# Reading a nanobody interface on MepS, substitution by substitution

A proline, flanked by a leucine and a methionine, sits in a surface loop of the murein DD-endopeptidase MepS, a bacterial cell-wall enzyme. This loop and the helices around it form the site for a 121-residue nanobody. All structures and binding effects described here come from computation, and none is an experimental finding.

Target sequence: MKPRLSHALLFVPFLLLAGCSSSSKPHKTAAQSSHSTIDGGSDDLIPVIAALHDQMHSWEGTPYEWGGTEQSGVDCSGFVWRTLKDRFNLPMERITTRELLHMGERVSPRQLRPGDLVFFRIKGGMHVGFYDTDRNFLHASTSQGVMRSSLDNPYWQSVFYQARRLPKEYNAQITMNNDNLHLAKNR

Starting nanobody: QVQLQESGGGLVQAGGSLRLSCAASGRLFFIYSLGWYRQAPGKERELVATISLGGITNYADSVRGRFTIARDNAKNTVYLQMNSLNPEDTAVYYCNARNKAYGEPQPKDYWGQGTQVTVSS

The predicted pose of the binder on its target:
Amino acid sequence: MKPRLSHALLFVPFLLLAGCSSSSKPHKTAAQSSHSTIDGGSDDLIPVIAALHDQMHSWEGTPYEWGGTEQSGVDCSGFVWRTLKDRFNLPMERITTRELLHMGERVSPRQLRPGDLVFFRIKGGMHVGFYDTDRNFLHASTSQGVMRSSLDNPYWQSVFYQARRLPKEYNAQITMNNDNLHLAKNR
Amino acid sequence: QVQLQESGGGLVQAGGSLRLSCAASGRLFFIYSLGWYRQAPGKERELVATISLGGITNYADSVRGRFTIARDNAKNTVYLQMNSLNPEDTAVYYCNARNKAYGEPQPKDYWGQGTQVTVSS
């Protein structure tokens, strides 16, 4: 029997104080958590940063599972797709890393901003994550599950392939957890 | 919800070329799979070409190598470039946008009103 607390508690200790028996469940006591929707066409990146931080708070440590889309197991394109679906309100079909590679516009790695997709050519195929801040990116690592990694790490630099920016309207309907909203606005 | 409007149809001589355009209005164009279908008089509507939200294309055998589908997400437009046209290509051409969100039992399809293409010998 796997300890239901060992993986989720280590990676999201703030949310796992309650010790639930259900795997992958972020524990929230606020039944009336509000969601904020940001107007379309904005270049304001604060809501994007907040959405990515909220996603990491909920998903960090989720184990890698090929083809997975759940907090019990997720692969790299699954994590990106769930983030787009759940935090960015994009009601799109589940698509692969190769399909994600053709979405949006190509961007220079010197011009990365939060919410850009970053692609890597690793052993076994193409890997994808979300650029965050400070040259970090969020992804489901094949060996370590959902985590934040650095583009300044020599391995990730050596396998970097391409970056893409999704159209601006995808961030117009970002949903944020109110518990984390103050962190985005007070940075 | 997406609304679609085709343009670029008309009369063309056999061997000629036409480019159909389909302009979309509405939000989130880039998440749709797009397609062109056609219907000749007395026949059923048939698939001509599709392009997924990830850019993967598919063509009916009768048009492969002659027709090219392309999408421009910045302009909310899908195109059908038709080369080496023959009289059998004469039909009303319809634009389609399709979204099958994960977990939905049925996709949502949107259709344009169609544009006539007539190829004379």
């Amino acid at each position: 029997m796997k300890p239901r607390l060992s993986h989720a508690l280590l990676f999201v200790p703030f949310l796992l104080l309650a010790g639930c028996s259900s795997s992958s469940k972020p524990h929230k006591t606020a039944a009336q958590s509000s969601h904020s929707t940001i107007d379309g066409g904005s270049d304001d990146l604060i809501p994007v940063i907040a959405a990515l931080h909220d996603q990491m708070h909920s998903w960090e440590g989720t184990p890698y599972e090929w083809g997975g889309t759940e907090q019990s197991g997720v692969d790299c394109s699954g994590f990106v797709w769930r983030t787009l679906k759940d935090r960015f309100n994009l009601p799109m079909e589940r698509i692969t890393t190769r399909e994600l590679l053709h979405m949006g516009e190509r961007v220079s790695p010197r011009q990365l901003r939060p919410g850009d997709l970053v692609f890597f050519r690793i052993k076994g195929g193409m890997h994808v994550g979300f650029y965050d801040t400070d040259r970090n990116f969020l992804h489901a690592s094949t060996s370590q599950g959902v985590m934040r990694s650095s583009l300044d790490n020599p391995y990730w630099q050596s396998v970097f392939y391409q970056a893409r920016r999704l159209p601006k309207e995808y961030n117009a309907q970002i949903t944020m957890n109110n518990d984390n909203l103050h962190l985005a606005k007070n940075r | 919800q997406v609304q679609l409007q085709e343009s670029g149809g008309g009369l063309v001589q056999a061997g000629g070329s036409l480019r159909l355009s389909c302009a979309a209005s509405g939000r989130l164009f880039f998440i749709y799979s797009l397609g062109w279908y056609r219907q000749a008089p007395g026949k059923e509507r048939e698939l001509v070409a599709t392009i997924s939200l990830g850019g993967i294309t598919n063509y009916a055998d009768s048009v492969r190598g002659r027709f090219t589908i392309a999408r421009d997400n910045a302009k909310n437009t899908v195109y059908l470039q038709m080369n080496s046209l023959n009289p059998e290509d004469t039909a009303v051409y319809y634009c389609n946008a399709r979204n099958k969100a994960y977990g939905e039992p049925q996709p949502k399809d949107y259709w344009g009103q169609g544009t006539q293409v007539t190829v004379s010998s």

Numbering runs sequentially along each chain and follows no antibody scheme. At the start, the nanobody's CDR1 loop lies against target residues that include L90, P91 and M103, CDR2 meets target M92 to E99, and CDR3 reaches target P91 and W81. Every substitution is in the nanobody. Each design is built on the current lead, the best so far, and replaces it only by improving on it.

## L53P/G55R

What happens when CDR2 takes a proline at 53 and an arginine at 55?

Result: The design is a better predicted binder and becomes the current lead. L53 lay against target M92, E93 and I95, whereas P53 rests on M103. G55 had no lasting partner, but R55 hydrogen-bonds to the backbone of target H102 and forms a salt bridge with E105. Nanobody K100 also gains a backbone hydrogen bond with target E93. Proline may stiffen the loop while arginine reaches an acidic neighbour, though their contributions cannot be separated here.

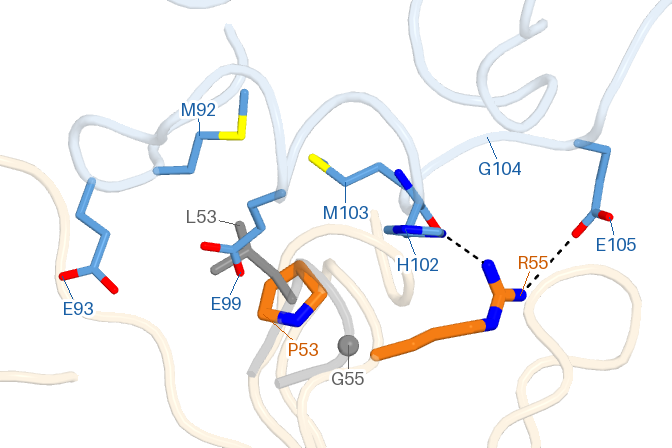
L53P/G55R near target M92, H102, M103 and E105, with old side chains gray, new ones orange and target residues blue. Each close-up shows one of several predicted models, with close polar atoms joined by dashes; the description keeps to bonds found in a majority of the models.

## N99I

Can a hydrophobic isoleucine replace a hydrogen-bonding asparagine in CDR3?

Result: N99I makes a better predicted binder and is carried forward. N99 bonded to the backbone of target P91, which I99 only grazes. Nanobody Y102 now makes a backbone-to-backbone hydrogen bond with P91, so the gain may come from how CDR3 settles against the target loop.

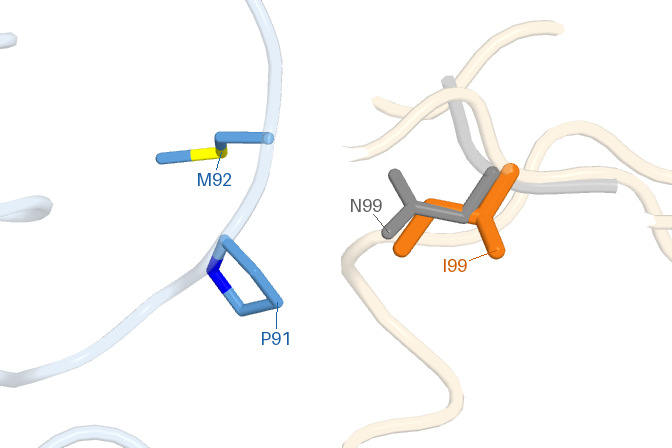
N99I beside target P91 and M92.

## L28W/G54T

How does the interface respond to larger side chains in both CDR1 and CDR2?

Result: This is a far poorer predicted binder. L28 touched target L90 and E169, and its backbone bonded to E169. W28 instead spreads over F88 to P91 and Y170, bonding to the backbone of N89. T54 leans on target H102, which G54 only brushed. Meanwhile, nanobody F30 loses target L90 and Y170, and P53 loses M103. The added bulk seems to displace its neighbours, though either substitution could be responsible.

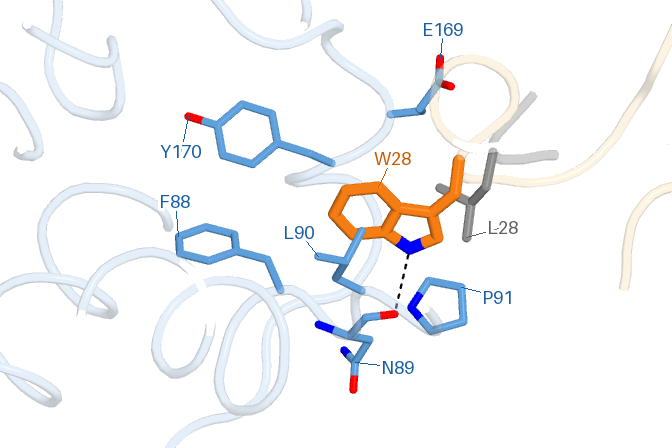
L28W among target F88, N89, L90, P91, E169 and Y170.

## R55Y

Can tyrosine do the work of the CDR2 arginine?

Result: R55Y yields a much poorer predicted binder. Y55 lies against target H102 but makes neither the hydrogen bond to its backbone nor the salt bridge to E105. The contact of nanobody P53 with target M103 also goes, as does the Y102 bond to target P91. This suggests that arginine's polar links help seat the wider interface.

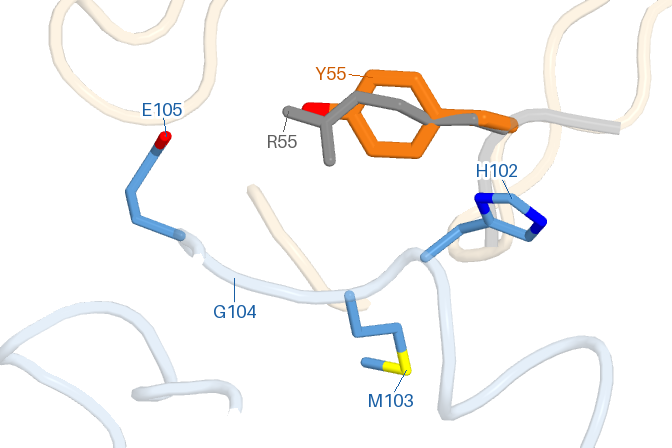
R55Y beside target H102, M103, G104 and E105.

## R27N

What follows from shortening the CDR1 arginine to a neutral asparagine?

Result: The variant is a far poorer predicted binder. R27 only skims target A172, yet with N27 the nanobody cannot be placed reliably on the target. So faint a contact does not explain so large a loss.

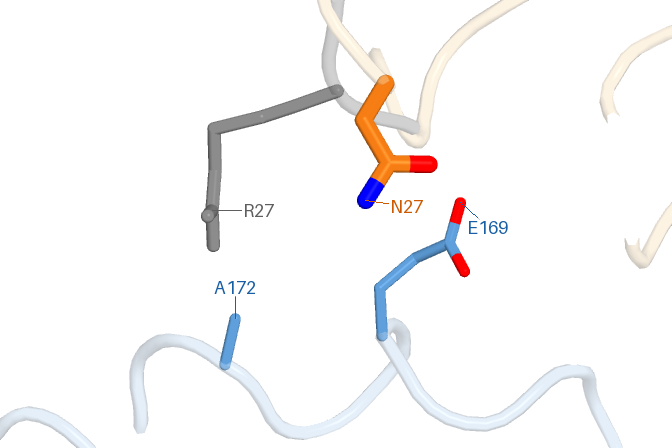
R27N, laid onto the earlier design's pose, near target E169 and A172.

## F30L

Does leucine serve in place of the aromatic ring at CDR1 position 30?

Result: With F30L, the nanobody is a poorer predicted binder. F30 spans target L90, M103, P167, E169 and Y170. L30 keeps M103 and P167 and adds L166, but lets go of the rest. Nanobody L28 loses its hydrogen bond to target E169, and new contacts elsewhere do not compensate. Leucine probably covers this broad, largely hydrophobic patch less well.

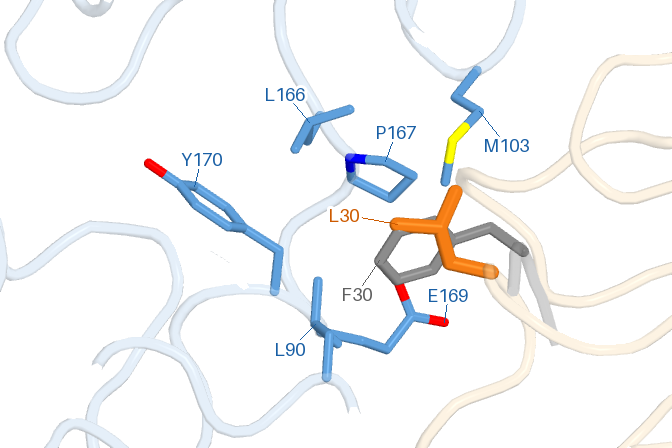
F30L among target L90, M103, L166, P167, E169 and Y170.

## R27D

What if the charge at CDR1 position 27 is reversed?

Result: R27D gives a much poorer predicted binder. The light touch on target A172 disappears, the nanobody sits differently, and its L28 backbone no longer bonds to target E169. Aspartate may be repelled by that nearby glutamate. A preference for positive charge would also fit R27N, although R27 shows no salt bridge.

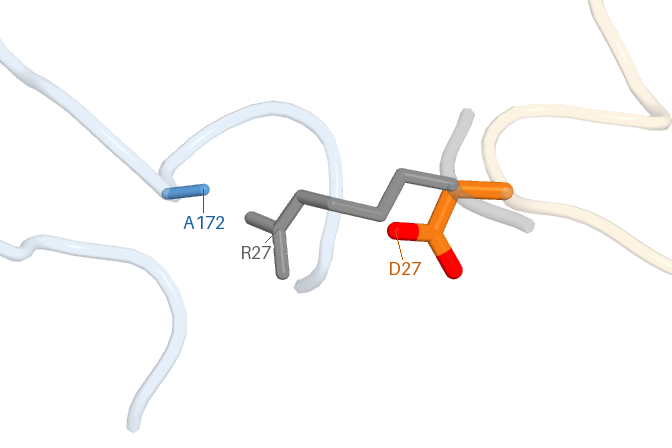
R27D near target A172.

## F30L/I56W

How does leucine at 30 fare alongside a tryptophan in CDR2?

Result: Together they make a far poorer predicted binder. In the current lead, F30 covers its hydrophobic patch and I56 rests against target R98 and E99. The variant has no dependable modelled position. F30L alone costs less, which suggests that tryptophan at 56 adds to the harm, at least in this pairing.

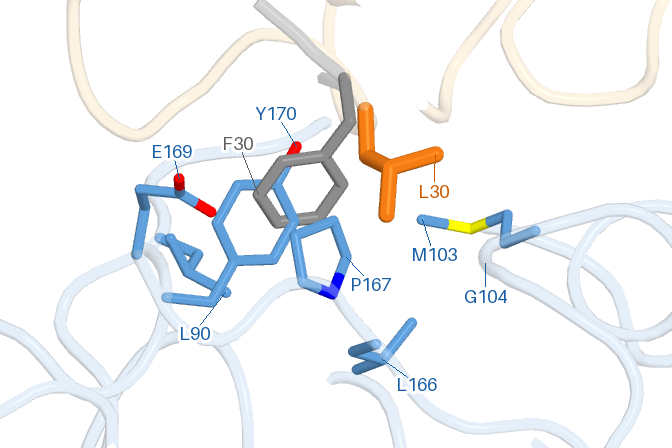
The F30L substitution of this pair, with target L90, M103, P167 and Y170.

## Y102K

What does a lysine do in place of the CDR3 tyrosine?

Result: Y102K is a much poorer predicted binder. Nanobody Y102 lies against target W81 and K85, and its backbone bonds to P91. K102 retains only the W81 contact. A flexible, charged chain lacks the flat face of a ring, and it may also be repelled by target K85.

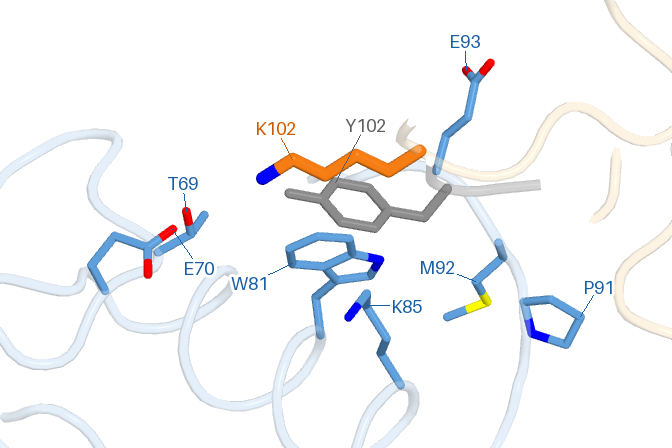
Y102K near target W81, K85, P91 and E93.

## R27W/I31V

What comes of a tryptophan at 27 and a smaller branched residue at 31, both in CDR1?

Result: The pair produces a poorer predicted binder. W27 makes fuller contact with target A172 than arginine does, and V31 keeps isoleucine's partners, target P91 and M92. However, the bond from nanobody L28 to target E169 is lost. Losing the arginine may again matter, but a cost from valine cannot be excluded.

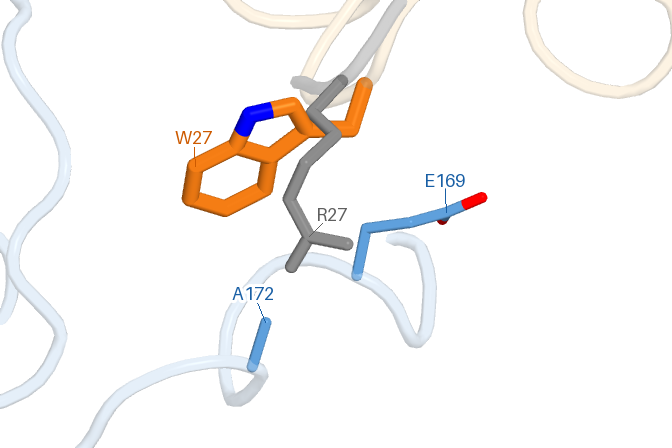
R27W beside target E169 and A172.

## F30Y/K100M

What is the effect of adding a hydroxyl in CDR1 and removing a charge in CDR3?

Result: A far poorer predicted binder emerges, with no trustworthy placement on the target. In the current lead, F30 sits among mostly nonpolar target residues, and K100 lies along target E93 in a salt bridge. A hydroxyl may be hard to bury, and methionine cannot form that bridge. Either could account for the loss.

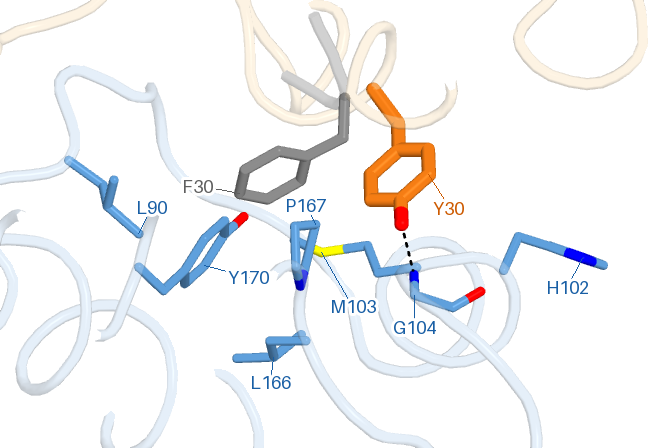
F30Y among target L90, M103, L166, P167 and Y170.

## Y102L

Is a nonpolar leucine enough at CDR3 position 102?

Result: Y102L is a poorer predicted binder, though by less than Y102K. L102 keeps both target W81 and K85, but the backbone bond to P91 is absent, and nanobody P53 parts from target M103. Leucine avoids lysine's charge, yet may not hold the loop as the ring does.

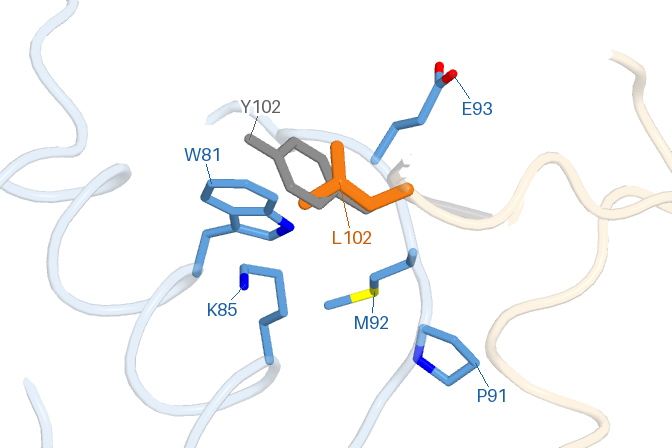
Y102L near target W81, K85 and P91.

## L28W/F30W

How does CDR1 behave with tryptophans at both 28 and 30?

Result: The double substitution gives a far poorer predicted binder. W28 again stretches over target F88 to P91 and Y170, giving up leucine's bond to E169. W30 keeps target L90, M103 and P167 and adds L166, but loses E169 and Y170. Nanobody R27 gains a bond to the target E169 backbone, without rescuing the design. The two large rings probably reshape the fit of CDR1, though neither is tested alone.

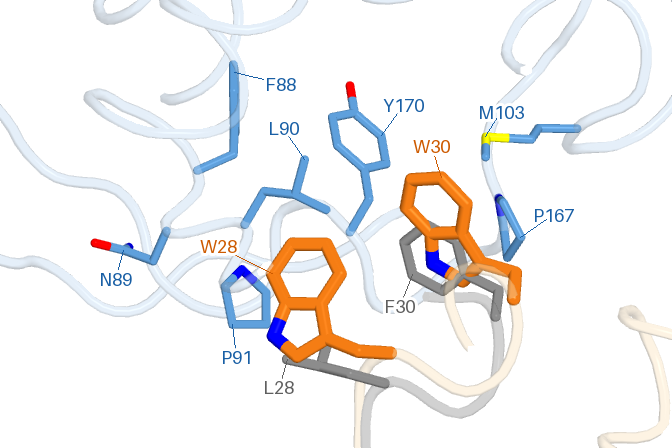
L28W/F30W with target F88, N89, L90, P91, M103, P167 and Y170.

## R55L/I99V

What happens with leucine at CDR2 position 55 and valine at CDR3 position 99?

Result: This design is a much poorer predicted binder. L55 scarcely reaches target H102 and makes neither of arginine's polar links. V99 grazes target P91 just as I99 does. As with R55Y, nanobody P53 loses target M103 and Y102 loses its bond to P91. That resemblance points toward position 55, without ruling out the valine.

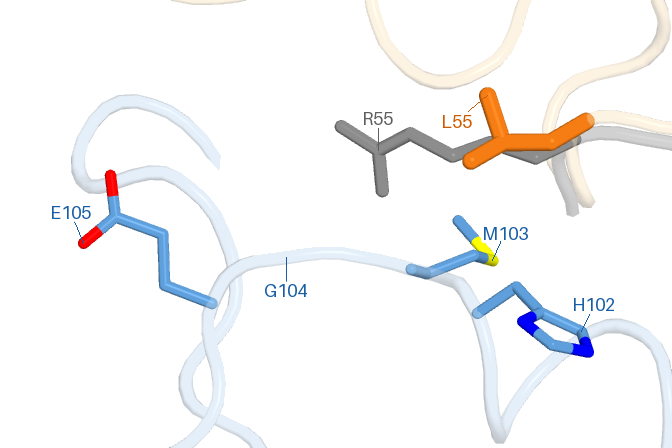
R55L beside target H102, M103, G104 and E105.

## L28P

Can CDR1 take a proline at 28?

Result: L28P leaves the nanobody a poorer predicted binder. P28 still touches target L90, but loses both the contact and the backbone hydrogen bond with E169. Proline has no backbone NH to donate, a plausible cause. Both tryptophan designs at this position lack the same bond.

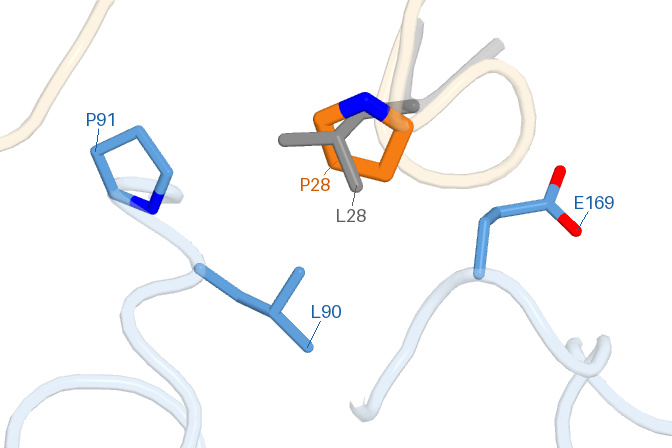
L28P near target L90, P91 and E169.

## G54S

What does a small serine change at the CDR2 glycine?

Result: G54S makes a poorer predicted binder. G54 lightly brushes target E99, H102 and M103, while S54 presses against E99. Nanobody P53 loses target M103, as in the design containing G54T, and the L28 bond to target E169 also goes. The turn may need glycine's small size or backbone freedom.

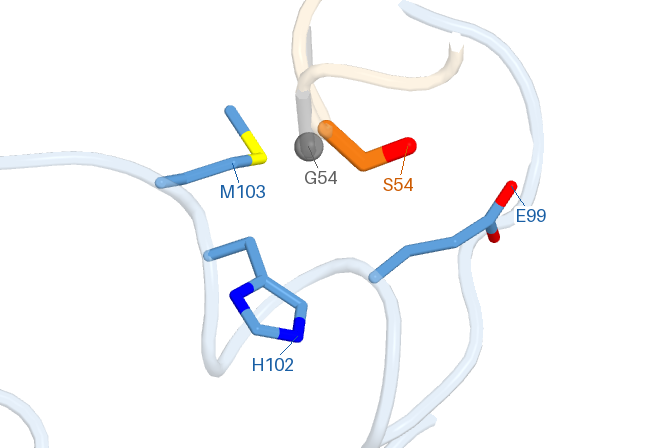
G54S beside target E99, H102 and M103.

## Y102P

How does proline compare with tyrosine at CDR3 position 102?

Result: The proline variant is a poorer predicted binder. P102 touches target K85, P91 and M92, but leaves W81 and cannot donate the backbone hydrogen bond to P91. All three replacements for Y102 lack that bond, suggesting that tyrosine helps position the backbone as well as covering the target.

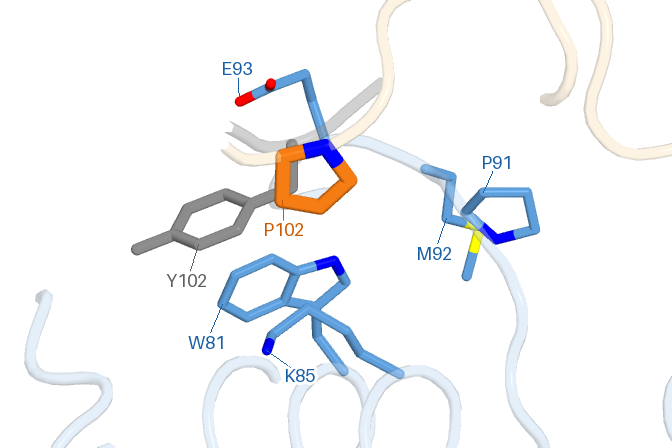
Y102P near target W81, K85, P91 and M92.

## A101I

What follows from enlarging the CDR3 alanine to isoleucine?

Result: A101I is a better predicted binder and becomes the current lead. A101 just brushes target P91, and I101 lightly touches both P91 and E93. Such faint contacts do not explain the gain, though a branched side chain might steady the loop.

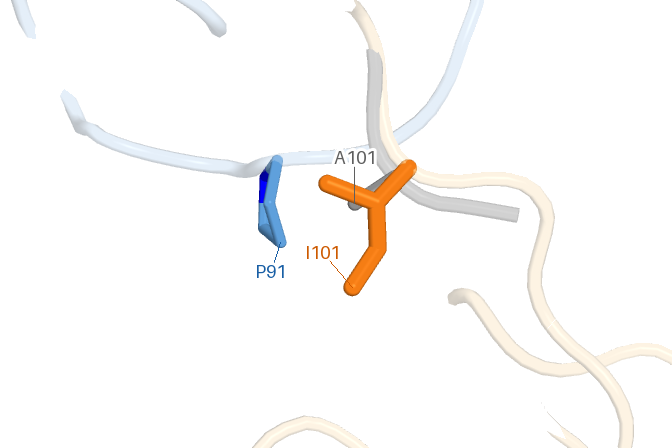
A101I beside target P91.

## What MepS wants from a binder

The best design overall carries L53P/G55R/N99I/A101I. It is a far better predicted binder than the starting nanobody, with moderate confidence in the modelled interface.

Final nanobody: QVQLQESGGGLVQAGGSLRLSCAASGRLFFIYSLGWYRQAPGKERELVATISPGRITNYADSVRGRFTIARDNAKNTVYLQMNSLNPEDTAVYYCNARIKIYGEPQPKDYWGQGTQVTVSS

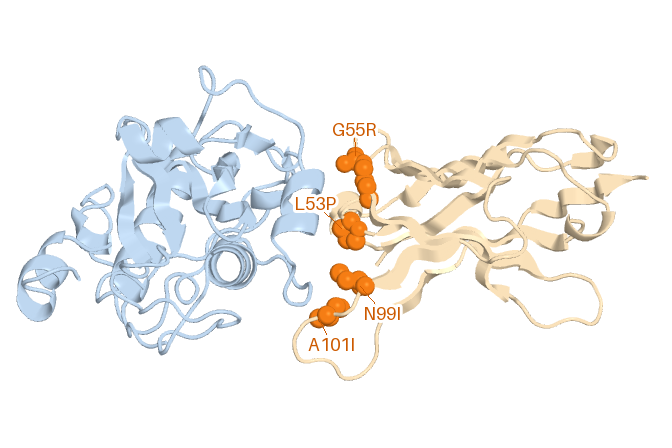
The final complex, with the target pale blue, the nanobody pale orange and side chains that differ from the start as orange spheres.

In CDR1, the predictions favor phenylalanine at 30, spanning target L90, M103, P167 and Y170. They also favor leucine at 28, whose backbone joins that of F29 in bonding to target E169. I31 covers target P91 and M92, and arginine is preferred at 27 despite making little direct contact.

In CDR2, they favor a compact P53 and G54 followed by a long, hydrogen-bonding arginine. P53 rests on target M103, S52 and G54 bond to target E99, and I56 touches target R98. R55 bonds to the target H102 backbone, although its earlier salt bridge to E105 is not seen in the final model.

In CDR3, they favor isoleucines at 99 and 101, with I99 now against target M92. K100 lies along target E93, and an aromatic Y102 meets target W81 and K85. The backbones of K100 and Y102 bond to target E93 and P91, respectively.

The predictions argue against removing either arginine, giving position 54 a side chain, placing proline at 28 or 102, or setting a lysine beside target K85. Every design that adds a tryptophan is also a poorer predicted binder, though each includes a second substitution. On this surface, keeping the backbone hydrogen bonds and the fit of neighbouring residues appears to matter more than adding contact area.